User: The target is a GIY-YIG domain-containing protein from Caulobacteraceae.

Target sequence: MARQIEIAGKSGNRYRYTALEEDRILPPAGANYVICKPTSQGVDVLYVGETDSLARTVWRDQLAKAKDVYGDDADVLTRLNVRSAVRLAEQDDLIEEHQPPMNAEARA

Starting minibinder: NDPYREVGPNFYVLDGGAEAALLRQMADYAREARAYLSSPAGRALLSEREQRLNRRFLRWYARLLRQ

All structures and binding effects here are computed, and none has been measured experimentally.

What do the binder changes L46Y and F57M do?

Model: Together they are predicted to destabilize the complex severely. Originally, loop residue L46 rests against target R83, and F57 in helix 3 covers target P28 and A29. The variant cannot be placed reliably on the target, so contacts cannot show which change is responsible.

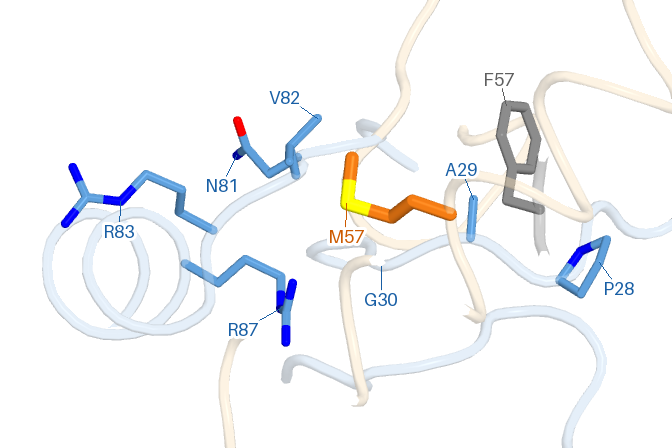
F57M overlaid on the earlier pose near target P28 and A29, with the old side chain gray, the new one orange and target residues blue. Throughout, dashed lines are the polar contacts of just the one model drawn; the description keeps to bonds found in a majority of the models.

User: What about Y36R in helix 1?

Model: This variant is predicted to bind more weakly. Y36 lies against target V82 and R83, whereas arginine keeps only R83, and binder L46 loses its contact there. Repulsion between the neighboring positive charges is a likely cause.

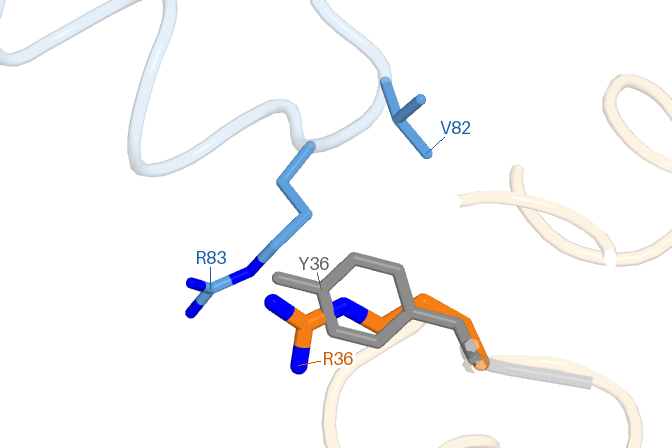
Y36R beside target V82 and R83.

User: And L45M with F57Y?

Model: Much weaker binding is predicted. L45 in helix 2 only grazes target R83, while tyrosine adds a hydroxyl to the ring that meets nonpolar target P28 and A29. No dependable pose emerges. Both variants replacing F57 fare badly, suggesting it matters, though neither isolates it.

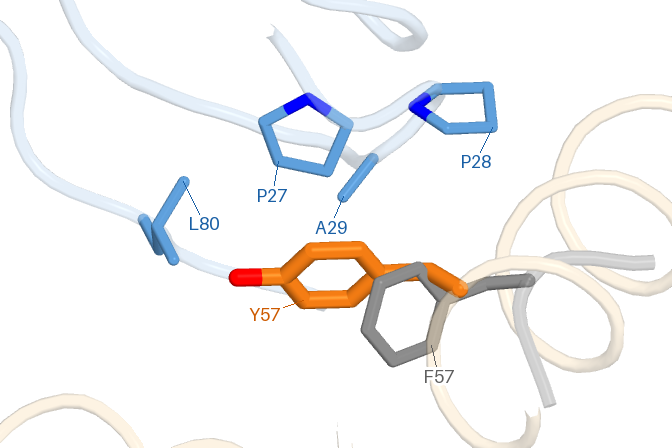
F57Y near target P27, P28 and A29.

User: How do L14Y and A18P fare together?

Model: Predicted binding is about unchanged. In strand 2, position 14 still touches target Q4 but loses their backbone hydrogen bond and its contact with target R16. In helix 1, proline keeps alanine's contact with target R3 but not A19.

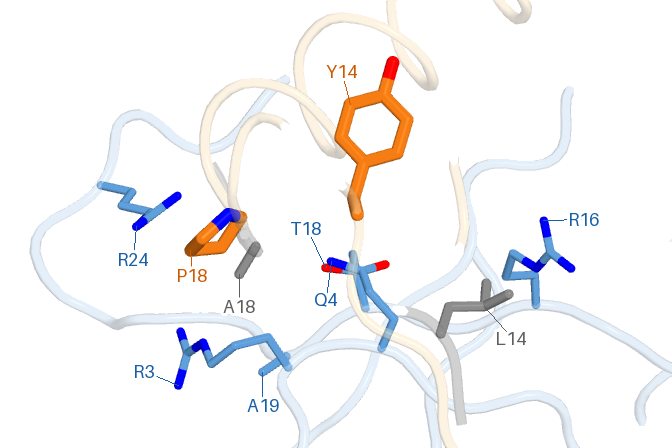
L14Y and A18P with target R3, Q4, R16 and A19.

User: What does A21T do?

Model: It leaves predicted stability about the same. Threonine retains this helix 1 position's contacts with target Q4 and T18 and adds a hydrogen bond to Q4, which may only repay the cost of taking its hydroxyl out of water.

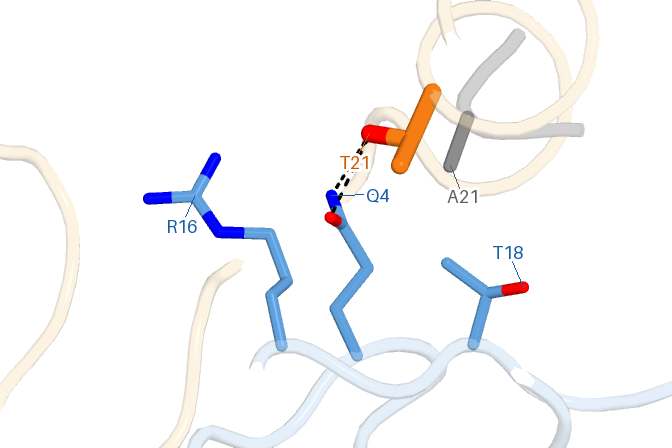
A21T beside target Q4 and T18.

User: And L14Y alone?

Model: It is predicted to stabilize the complex, and this variant becomes the incumbent. Like leucine, tyrosine pairs its backbone with target Q4 and lies against target Q4 and R16, so the contacts do not explain the gain. Its flat ring may fit those long polar side chains better. Apparently A18P masks the benefit when both are present.

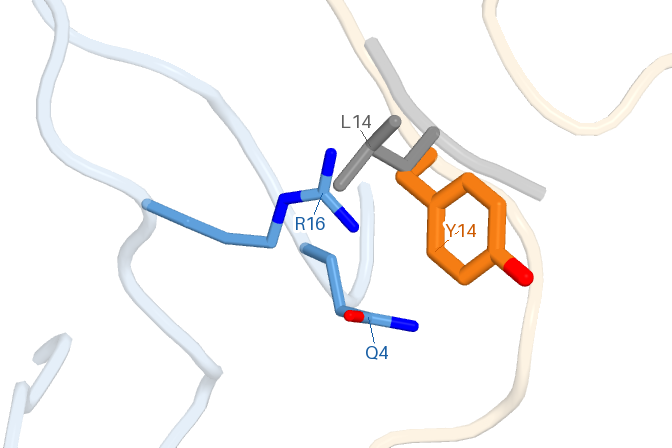
L14Y against target Q4 and R16.

User: With Y14 in place, what do V7Q and Y36L do?

Model: The variant is predicted to bind more tightly, and both changes carry forward. In strand 1, Q7 gives up most of valine's contact with target Q41, and binder G8 loses its backbone bond there. L36 releases target V82 but stays against target R83, now joined by binder L45. The leucines may suit that arginine's hydrocarbon stem, although neither change is tested alone.

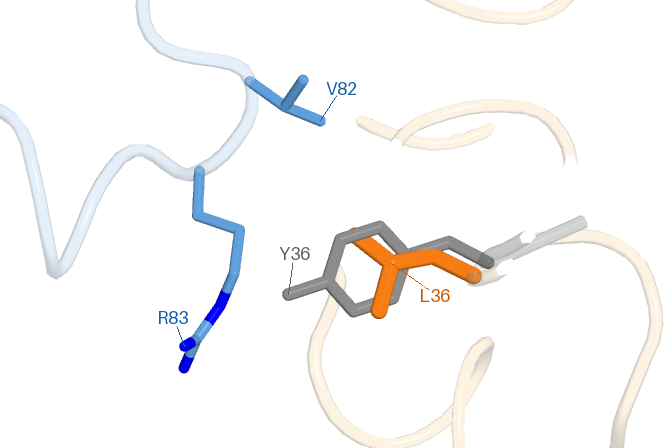
Y36L beside target V82 and R83.

User: What about N10H with A18E?

Model: Little difference in binding is predicted. In the loop, histidine preserves asparagine's hydrogen bonds to target E97 and the backbone of target A8. E18 forms a salt bridge with target R3, which alanine only brushes, but approaches negatively charged target E21. Attraction and repulsion may cancel, and the incumbent stays.

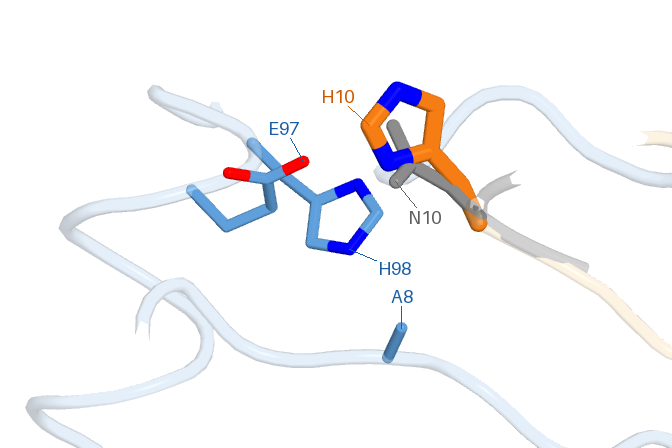
N10H near target A8, E97 and H98.

User: And N10L with Y14K?

Model: Predicted stability again holds roughly level, and neither change is kept. L10 trades hydrogen bonds to target A8 and E97 for nonpolar contacts with target I7 and V43. K14 loses tyrosine's hold on target Q4, E6 and R16. The contacts do not readily explain why these losses cost so little.

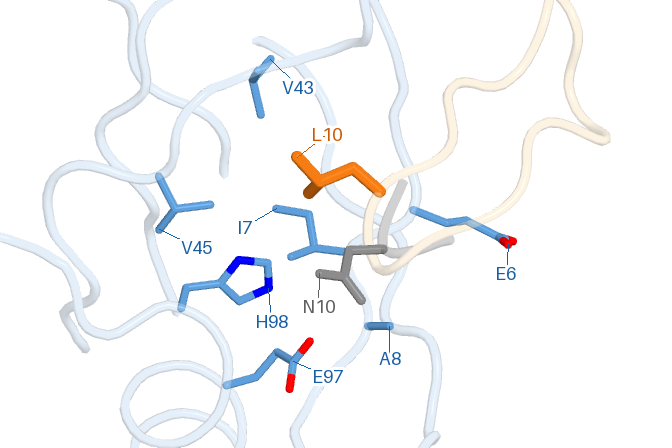
N10L among target I7, A8, V43 and E97.

User: What happens with Q7V and Y12R?

Model: The pair is predicted to stabilize the complex, giving a new incumbent. The restored V7 regains target Q41. In strand 2, R12 keeps tyrosine's backbone pairing with target E6 and adds a salt bridge to it, despite lying against positive target R14. Binder D2 also gains a salt bridge to target R16. Charge pairing and restored packing may both contribute.

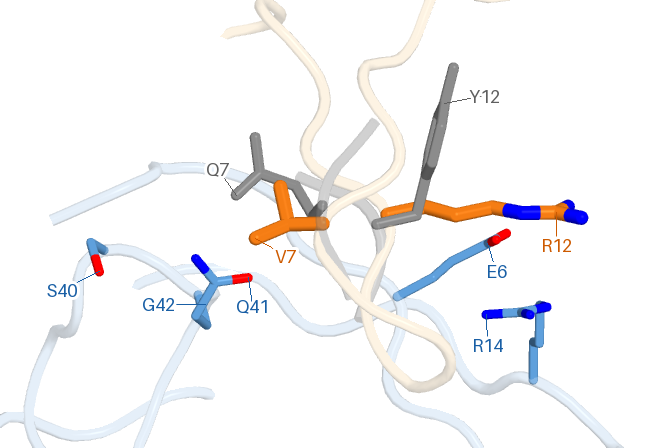
Y12R and Q7V with target E6, R14 and Q41.

User: How does R49V in helix 3 compare?

Model: It is predicted to bind far more weakly. R49 forms a salt bridge with target D52, even with target R56 nearby, while the short, uncharged valine finds no lasting partner. Binder A21 also loses target Q4 and T18, suggesting that the bridge helps position the whole binder.

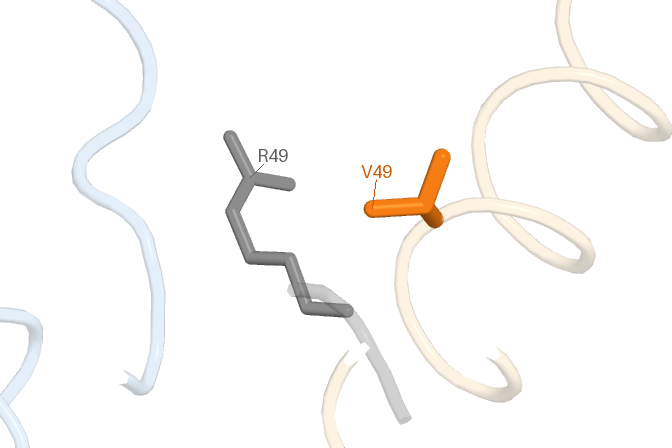
R49V, with the earlier binder overlaid on the variant's pose.

User: What about R24Q in the binder's helix 1?

Model: Predicted binding is essentially the same, so the incumbent remains. Glutamine removes a positive charge near target R16 but makes no persistent contact itself. That repulsion probably costs little.

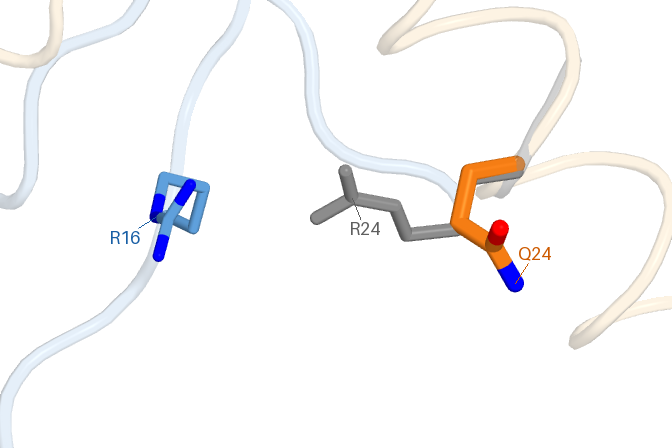
Binder R24Q near target R16.

User: And Y29L with L53H?

Model: These are predicted to destabilize the complex. Y29 in helix 1 spans target A29, G30, L80, N81 and V82 and hydrogen-bonds to the G30 backbone. Leucine, shorter and lacking a hydroxyl, loses A29 and G30. In helix 3, position 53 touches target D52 either way, so Y29L is the likelier cause, though it is not isolated.

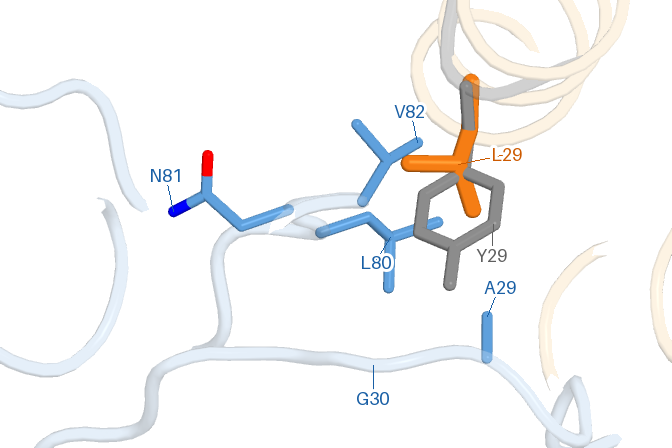
Y29L among target A29, G30, L80, N81 and V82.

User: What do N10W and R12Q do?

Model: The variant is predicted to bind more weakly. W10 retains the hydrogen bonds to target A8 and E97 but packs less against A8. Q12 keeps its backbone pairing and hydrogen-bonds to target R14, yet loses the salt bridge to target E6. Binder D2's bridge to target R16 also disappears. Lost charge pairing is a plausible cause, though tryptophan's bulk may contribute.

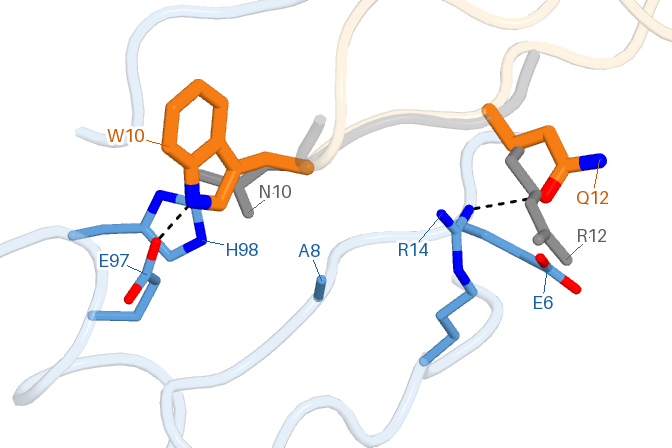
N10W and R12Q with target E6, A8, R14 and E97.

User: How about Y14E with R24T?

Model: A less stable complex is predicted. E14 makes backbone bonds with target R3 and Q4 but loses the ring's packing on target Q4, E6 and R16, along with the hydrogen bond to E6. T24, like the tolerated glutamine, has no steady partner, which points toward Y14E.

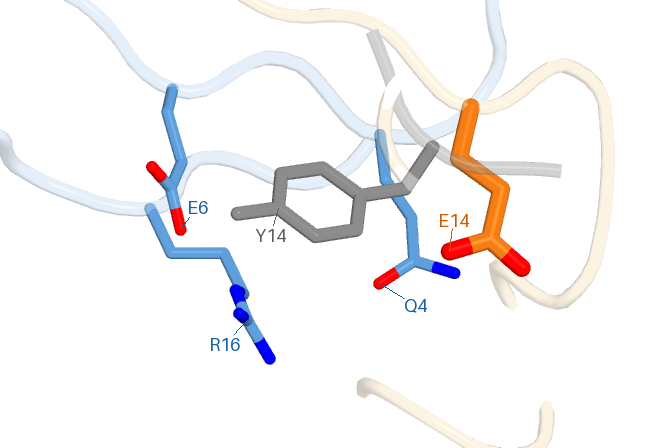
Y14E beside target Q4, E6 and R16.

User: And Y14E with N10Y?

Model: This combination is also predicted to weaken binding. Y10 loses the hydrogen bonds to target A8 and E97 and merely skims the surface, while E14 keeps none of tyrosine's contacts. Since a variant with K14 is tolerated, glutamate's negative charge near target E6 may matter beyond the missing ring.

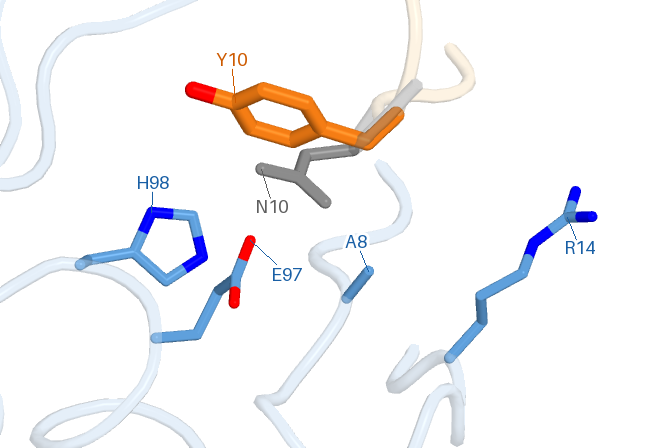
N10Y near target A8, E97 and H98.

User: What about N10H with Q25A?

Model: The predicted effect on stability is about neutral, and neither is adopted. Histidine preserves asparagine's contacts with target A8, E97 and H98. In helix 1, A25 still touches target L80 but cannot make glutamine's hydrogen bonds to target T18 and the L80 backbone, so those appear dispensable here.

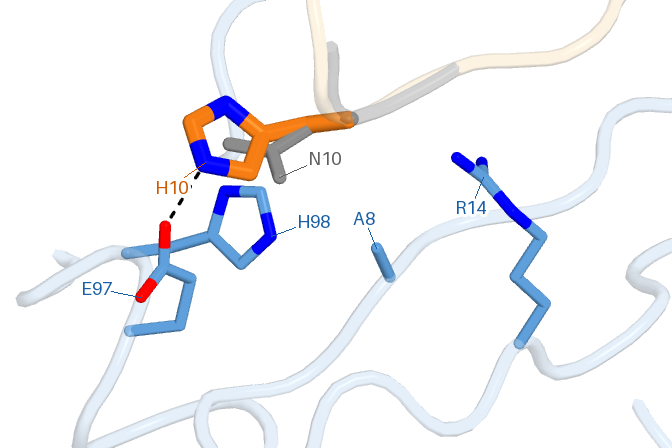
N10H with target A8, E97 and H98.

User: And E50M in helix 3?

Model: It is predicted to destabilize the complex. E50 rests against target S84 and accepts a hydrogen bond from its backbone. Methionine touches target D52 instead, and a nonpolar side chain beside a carboxylate is probably a poor substitute.

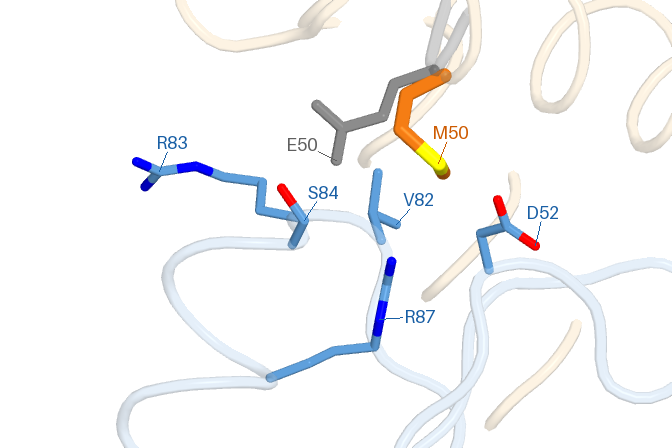
E50M near target D52 and S84.

User: Which design comes out best overall?

Model: The incumbent carrying Y12R, L14Y and Y36L, which is predicted to bind far more tightly than the start and has a confidently modeled interface.

Its sequence: NDPYREVGPNFRVYDGGAEAALLRQMADYAREARALLSSPAGRALLSEREQRLNRRFLRWYARLLRQ

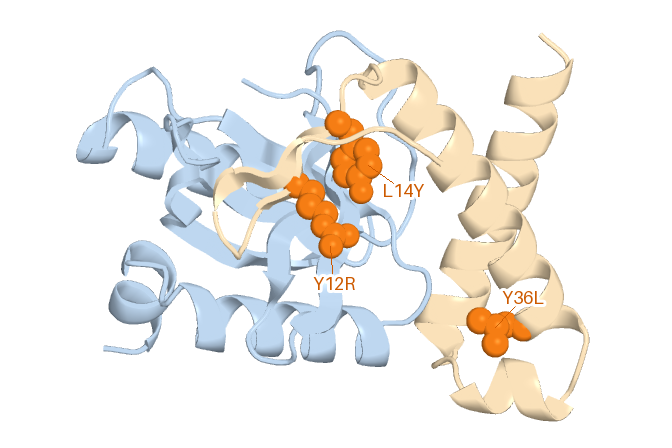
The whole complex, with the target pale blue, the binder pale orange and side chains that differ from the start as orange spheres.

User: What does this target want from a binder?

Model: The predictions favor backbone pairing with target Q4, E6 and A8, with binder F11 against nonpolar target I5, I7 and V43. Along that stretch of the binder, they prefer tyrosine to leucine at 14 and support arginine at 12 together with valine at 7. Asparagine or histidine suits position 10.

On the binder's helices, single changes support arginine at 49 for target D52 and glutamate at 50 for the target S84 backbone. Paired changes suggest leucine at 36 beside target R83, tyrosine at 29 reaching target G30, and phenylalanine at 57 over target P28 and A29.

The predictions argue against arginine at 36, nonpolar replacements at 49 or 50 and, less directly, glutamate at 14, proline at 18, or replacing Y29 or F57.